# Tuning a helical minibinder against a bacterial nucleotidyltransferase

The target is a bacterial nucleotidyltransferase family protein, possibly a single domain of it: MNTARKKIAGVILSAGESKRMGFPKALLKLDESTLLARQHELLNLSGCDPVIAVVGCKAEEIMSEHPLLPVKWVQNKIWPKGQFSSAAAGISEALSDNSSGALLLPVDVVGINVKTIRSILDAASQMPAIDAIIPTYKGRGGHPVYLSKKFCENLIGLDLDDEDSRLDVQLSRCESKSRIETEDAAILKNINTPEDFSSSRDLSTRS

The starting design is a 70-residue minibinder: SRERKVRAAEGIIRKLEEKSPELAEELLAILEAGDPMGALDVVIKNLGIKGYKEAERIYDILEAYIEANR

The predicted pose of the binder on its target:
């Protein structure tokens, strides 16, 4: 289909410290592919452009393990300011690339179906005035979340020291948002241990 | 340029000194210790810096100052 395309950036959030594992979750492997590489493939196949990977803690280690991965790297040097600073870093890059919006995906939420992502992107296209789209599974909100260009611009202007400069708080306050019920339980699951891979693998092998 | 960033850092130090000589002394000690993140925390808290892009820019300014005065 050759209709006008609004580019929505896919932003993979991988800047935080992984205290439980002692090494970056981005480098965890499932079937010979790192979580970061899997998330890139998901967003790319779903139609996100560009795909941005935000790194911070152990940024050089993560990047050096992916020398050929076709992502736009963003190194958040101020990642110790918290998770919101990393979301803001990725959003800032998306805006500088003239993206019409951003889809934020934590690196450790694996196994989401391409169909789920495409349904979010389709909804964004059908509702050009919407500021946020949140997928739900059995009524519970999950990942990834879509943010309009306008909402992205507001987020990157927030004071990093403000207690309310958190994505969950800003989403709860967003009046122009839509929730999209899905059949995809993977939107709710963060991988924290290797055992989580077995459950997530069964979900992630479906496109 | 690096030279512009160093002059910008000197401007930040001067602004803090006008507000509180103790804060400027604290910032200088942190910069001497080579801690750009600690320096950023002092600047953000005391000079009303808003938004990610400005915080990132100030971090780069403070980092450049540390490098130039090593």

The binder lays its third and fourth helices, and the loop between them, against the target. On helix 3, Met37 and Leu40 cover the target's Ile78, and Asp41 pairs with its Lys81. On helix 4, Tyr52 settles against the target's Ser85, Ala88 and Ala89, while Tyr59, Asp60 and Glu63 gather around its Lys77. Throughout, residues numbered up to 70 are the binder's, and higher numbers are the target's.

The structures and binding effects described here are all computed, with no experimental measurement behind them. Each mutant is compared with its parent, the best design at that point.

## 1. M37Q/K53P

Met37 lies across the target's Ile78, Pro80 and Lys81, and Lys53 rests against Ser92. The pair of substitutions is predicted to impair binding severely. Gln37 reaches only Pro80, Pro53 shifts to Ile156, and Gly51 loses its backbone hydrogen bond to Leu158. A polar amide probably covers this greasy patch poorly, though proline may also disturb the start of helix 4.

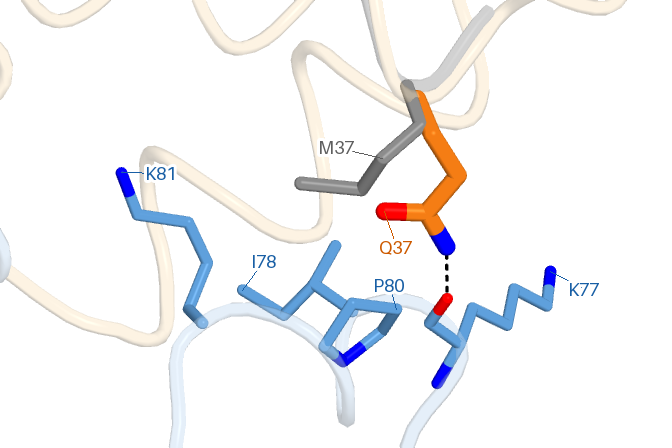
M37Q beside the target's Ile78, Pro80 and Lys81, with the old side chain gray, the new one orange and target residues blue. Here and below, any dashes link polar atoms that lie close in one sampled model; some don't hold up in repeat predictions, and the text doesn't count them.

## 2. K53Q/A55Q

Lys53 contacts Ser92, while Ala55 only grazes Ile78 and Leu160. Computed binding is essentially unchanged, and the parent stays. Gln53 hydrogen-bonds to Ser92, and Gln55 to Lys81 and Asp161. These gains may be offset elsewhere, since Leu40 leaves Ile78 and the hydrogen bonds from Gly51 to Leu158 and Tyr52 to Asn76 disappear.

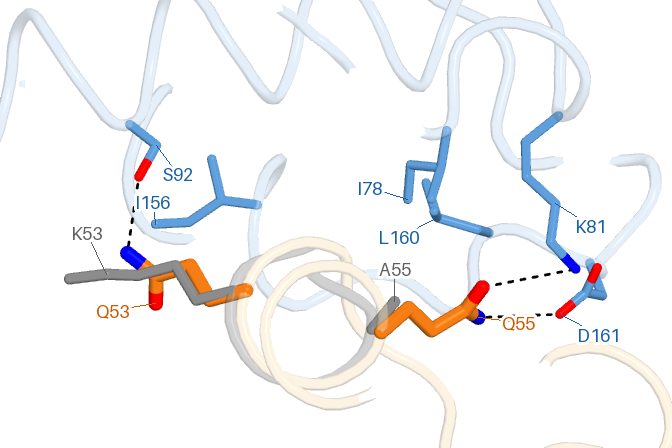
K53Q and A55Q with the target's Lys81, Ser92, Leu160 and Asp161.

## 3. L40K/Y59E

Leu40 and Tyr59 both lean on the target's Ile78, with the tyrosine also lying along Lys77. This mutant is strongly disfavored by the calculation, which cannot place it reliably on the target. There are no new contacts to interpret, but putting two charges beside an isoleucine plausibly destroys its hydrophobic cover.

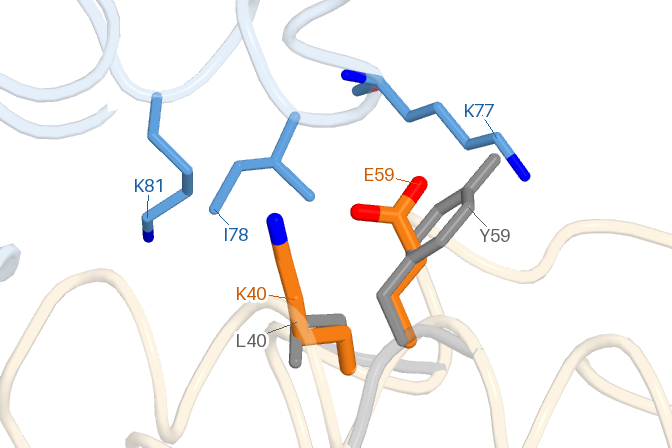
L40K and Y59E laid onto the parent's pose, near the target's Lys77, Ile78 and Lys81.

## 4. G51N/R57K

Gly51, in the loop, makes a backbone hydrogen bond to Leu158; Arg57 has no consistent partner on the target. Predicted binding stays about level, so neither substitution is kept. Asn51 touches Gly157 and Lys50 gains a backbone bond to Leu160, while Tyr52 loses its bonds to Asn76 and Ile156. The loop seems able to trade one arrangement for another at little cost.

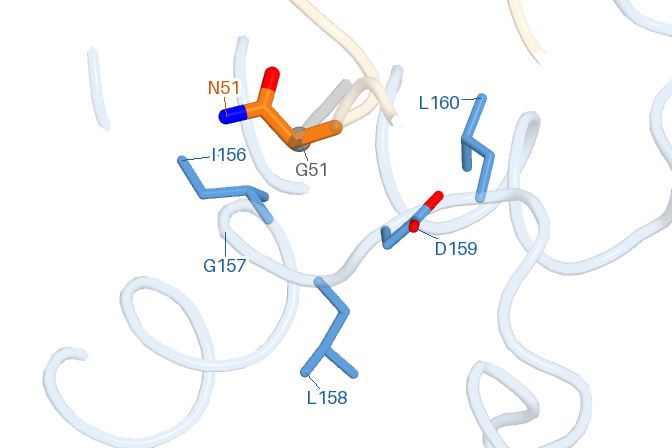
G51N against the target segment from Ile156 to Leu160.

## 5. Y52W/D60E

Tyr52 sits among Ile78, Ser85, Ala88 and Ala89 and hydrogen-bonds to Asn76 and the Ile156 backbone. Asp60 forms a salt bridge with Lys77. The mutant is expected to be a weaker binder. Trp52 keeps those contacts and adds Ser92, and Glu60 still pairs with Lys77, but Glu63 no longer does. That lost bridge or a tight fit for the indole could be responsible.

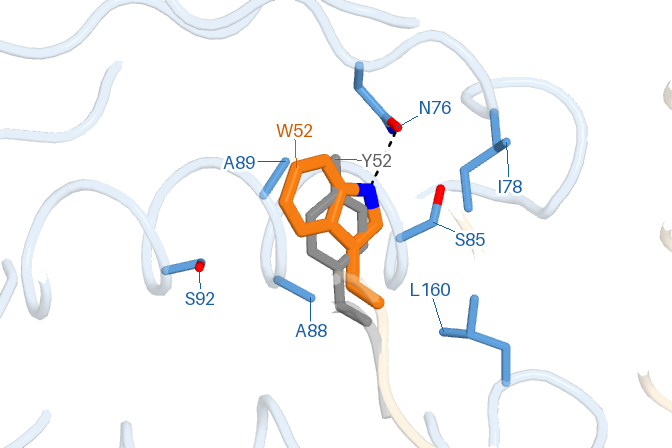
Y52W amid the target's Asn76, Ile78, Ser85, Ala88, Ala89 and Ser92.

## 6. K50Q/Y59A

Lys50 just brushes Gly157, whereas Tyr59 covers Lys77 and Ile78. Computed binding goes down. Gln50 remains peripheral, Ala59 hardly reaches Ile78, and both the Glu63 salt bridge and the Gly51 backbone bond are lost. Removing the ring is the likelier cause, as a methyl group cannot cover the same surface.

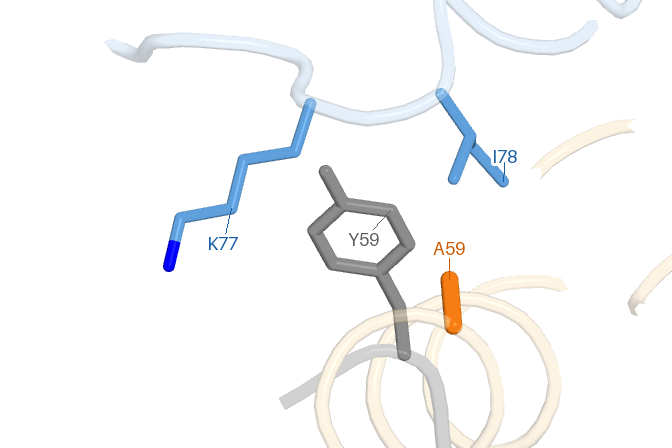
Y59A next to the target's Lys77 and Ile78.

## 7. A55Q/Y59W

Ala55 is in faint contact with Ile78 and Leu160, and Tyr59 lies over Lys77 and Ile78. The combination is expected to hurt binding. Trp59 keeps both partners, while Gln55 and its surroundings rearrange much as in mutant 2. Because that mutant was neutral, suspicion falls on the bulkier ring, although the contacts do not show why it would fit less well.

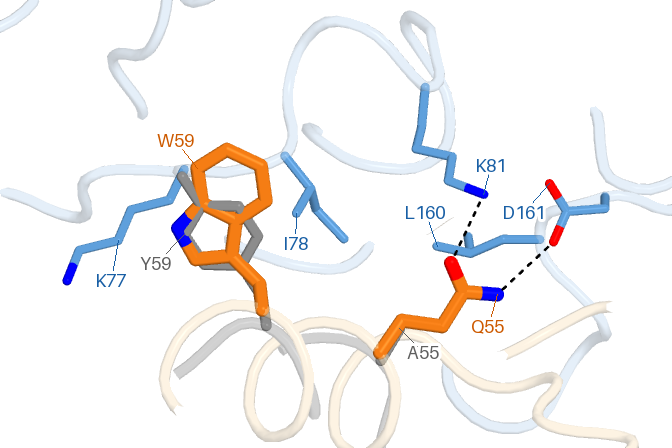
A55Q and Y59W with the target's Lys77, Ile78, Lys81, Leu160 and Asp161.

## 8. M37Q/K53V

Met37 spans Ile78, Pro80 and Lys81, and Lys53 meets Ser92. The calculation disfavors this mutant heavily. Gln37 again holds only Pro80, Val53 scarcely meets Ser92, and Tyr52 loses its bond to Asn76. A large drop without proline points toward the loss of methionine, though position 53 changes in both M37Q mutants.

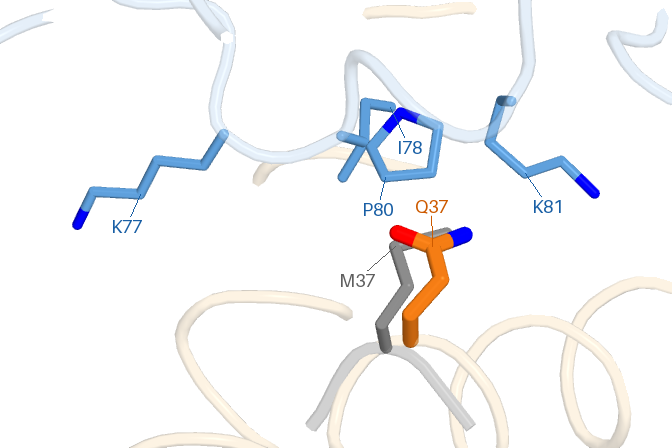
M37Q near the target's Lys77, Ile78, Pro80 and Lys81.

## 9. I44R/Y59W

Ile44 rests against the target's Asp161, and Tyr59 against Lys77 and Ile78. A much weaker binder is expected. Arg44 does form a salt bridge with Asp161, and Trp59 keeps the tyrosine's contacts, but Leu40 leaves Ile78 and the Gly51 backbone bond breaks. The new ion pair may not repay the cost of desolvation and disturbed packing.

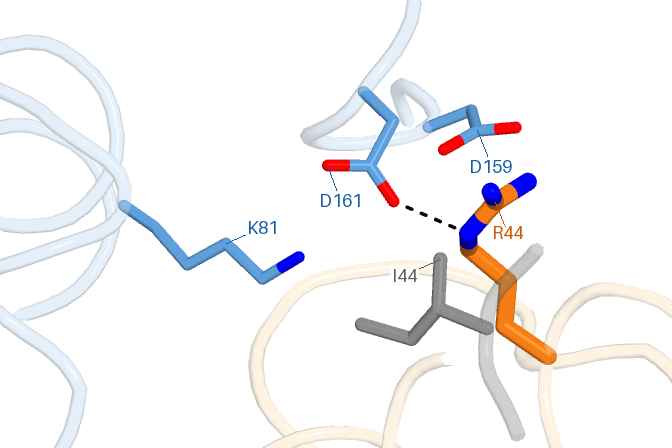
I44R among the target's Lys81, Asp159 and Asp161.

## 10. M37F/D60Q

Met37 covers Ile78, Pro80 and Lys81, while Asp60 pairs with Lys77. Computed binding falls sharply. Phe37 touches only Pro80, suggesting that a rigid ring cannot follow this surface as methionine does. Gln60 has no lasting contact and Glu63 also releases Lys77, while Asp41 comes near the like-charged Asp161. Either substitution could account for much of the damage.

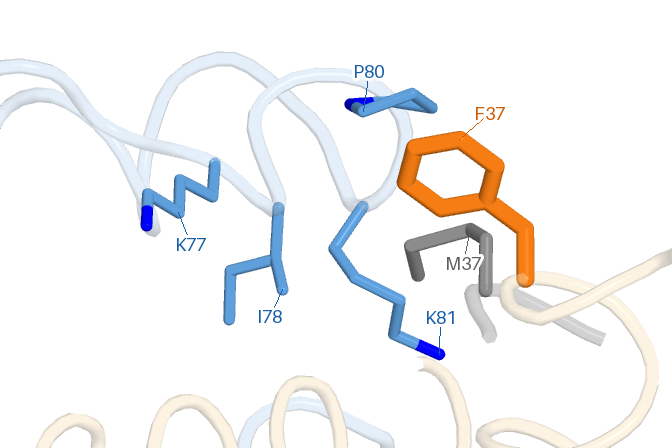
M37F beside the target's Ile78, Pro80 and Lys81.

## 11. Y52E/E56G

Tyr52 fills the space by Ile78, Ser85, Ala88 and Ala89; Glu56 only skims Ile78. These changes are predicted to impair binding greatly, and no trustworthy bound arrangement emerges. A carboxylate is presumably ill-suited to the alanine-lined site, and glycine may also loosen helix 4.

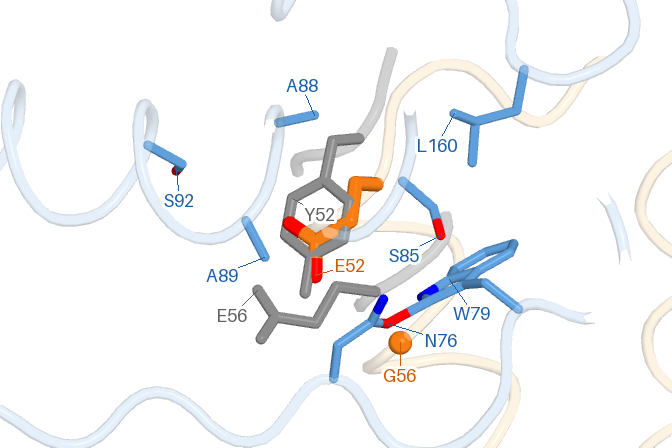
Y52E and E56G with the target's Asn76, Trp79, Ser85, Ala88 and Ala89.

## 12. I44K/I49K

Ile44 contacts Asp161, and Ile49 in the loop lightly touches Asp159. The mutant is disfavored by the calculation. Lys44 bridges to both aspartates and Lys49 lies against Asp159, yet Leu40 comes off Ile78 and the Gly51 and Tyr52 bonds to Leu158 and Asn76 are lost. As with arginine, matching the charge of this acidic loop seems to cost packing elsewhere.

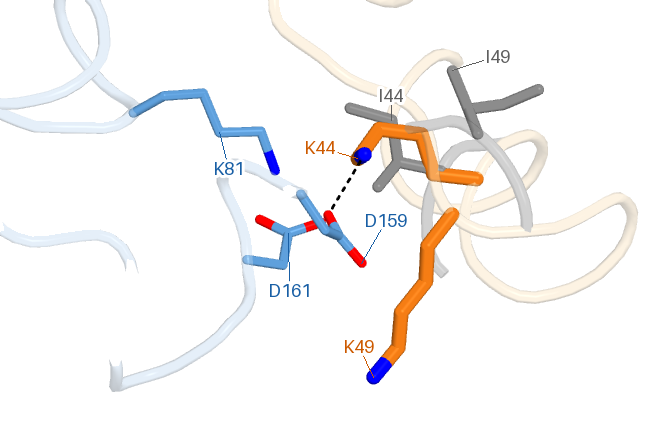
I44K and I49K near the target's Lys81, Asp159 and Asp161.

## 13. I44M/Y59F

Ile44 sits against Asp161, and Tyr59 against Lys77 and Ile78. This pair is predicted to improve binding, and the mutant becomes the parent. Met44 lies against Lys81 instead, where a flexible nonpolar chain should suit the lysine's aliphatic stem. Phe59 keeps both contacts, so the hydroxyl appears dispensable. Which substitution supplies the gain is unresolved.

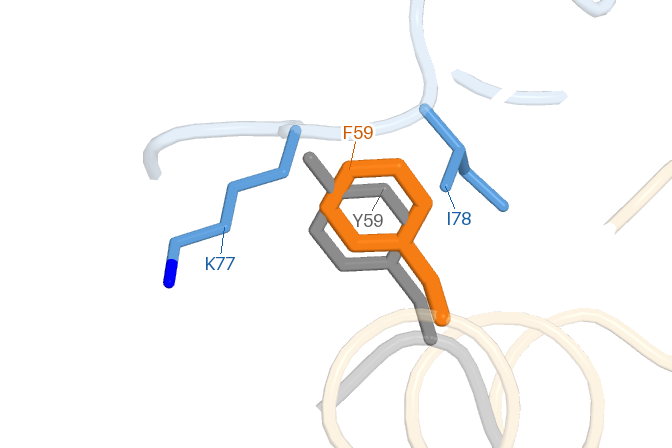
Y59F against the target's Lys77 and Ile78.

## 14. D41N/M44R

In the new parent, Asp41 forms a salt bridge with Lys81 and Met44 lies along the same lysine. The substitutions are expected to hurt binding badly. Asn41 retains only a hydrogen bond to Lys81. Arg44 pairs with Asp161 but brings its positive charge close to Lys81, and Leu40 leaves Ile78. Repulsion in place of attraction at that lysine probably contributes.

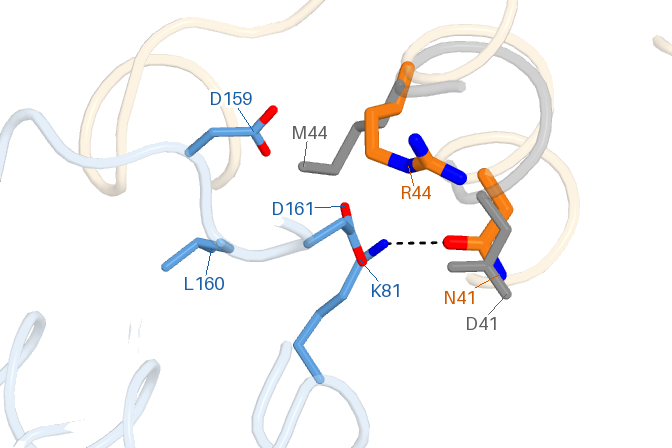
D41N and M44R with the target's Lys81, Asp159 and Asp161.

## 15. E56H/I58T

Glu56 makes glancing contact with Gln75 and Ile78, and Ile58 does not consistently touch the target. Computed binding goes up, and both substitutions are carried forward. His56 nestles against Asn76, Lys77 and Ile78 and hydrogen-bonds to the Lys77 backbone. Lys50 also gains a backbone bond to Leu160, and Tyr52 contacts Ser85. Thr58 stays clear of the interface, so histidine is the likelier contributor, though it is not tested alone.

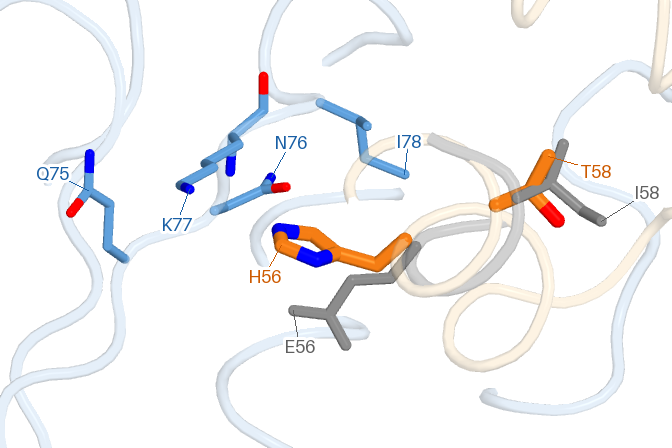
E56H beside the target's Gln75, Asn76, Lys77 and Ile78.

## 16. M37K/Y52V

Met37 still spans Ile78, Pro80 and Lys81, and Tyr52 contacts Ile78, Ser85, Ala88 and Ala89. This mutant is expected to be a far weaker binder, and the parent stands. Lys37 keeps only Pro80. Val52 touches the alanines and Ile156 but misses Ile78 and Ser85. Both changes uncover Ile78, a likely reason for the drop.

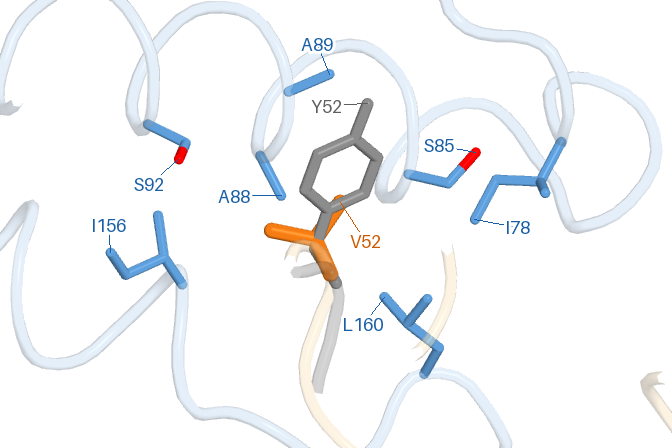
Y52V among the target's Ile78, Ser85, Ala88, Ala89 and Ile156.

## The final design

The best design is mutant 15, which carries I44M/E56H/I58T/Y59F: SRERKVRAAEGIIRKLEEKSPELAEELLAILEAGDPMGALDVVMKNLGIKGYKEAHRTFDILEAYIEANR

It is predicted to bind much better than the starting design, and its interface is modelled with confidence.

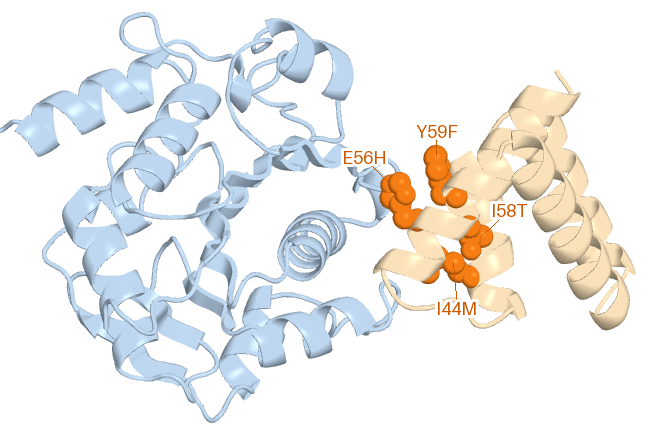
The final complex, with the target pale blue, the binder pale orange and side chains that differ from the start as orange spheres.

## What this target wants

The predictions favor a close, largely nonpolar collar around the target's Ile78, formed by the binder's Met37, Leu40, Tyr52, His56 and Phe59. Every substitution is tested with a partner, so preferences at single positions remain inferences. Position 37 appears to need methionine's flexible reach, since glutamine, phenylalanine and lysine all retreat to Pro80. Tyrosine suits position 52, phenylalanine suits 59, and histidine at 56 combines ring packing with a hydrogen bond to the target backbone. Mutants with tryptophan, small residues or glutamate at 52 or 59 are all disfavored, as is the one with lysine at 40.

Around this core, the calculations favor keeping acids on the target's lysines: Asp41 on Lys81, and Asp60 and Glu63 on Lys77. Position 44 does best with methionine along Lys81. Lysine or arginine there is best avoided despite the nearby aspartates, because every such mutant gains a salt bridge, pulls Leu40 off Ile78 and is predicted to bind more weakly.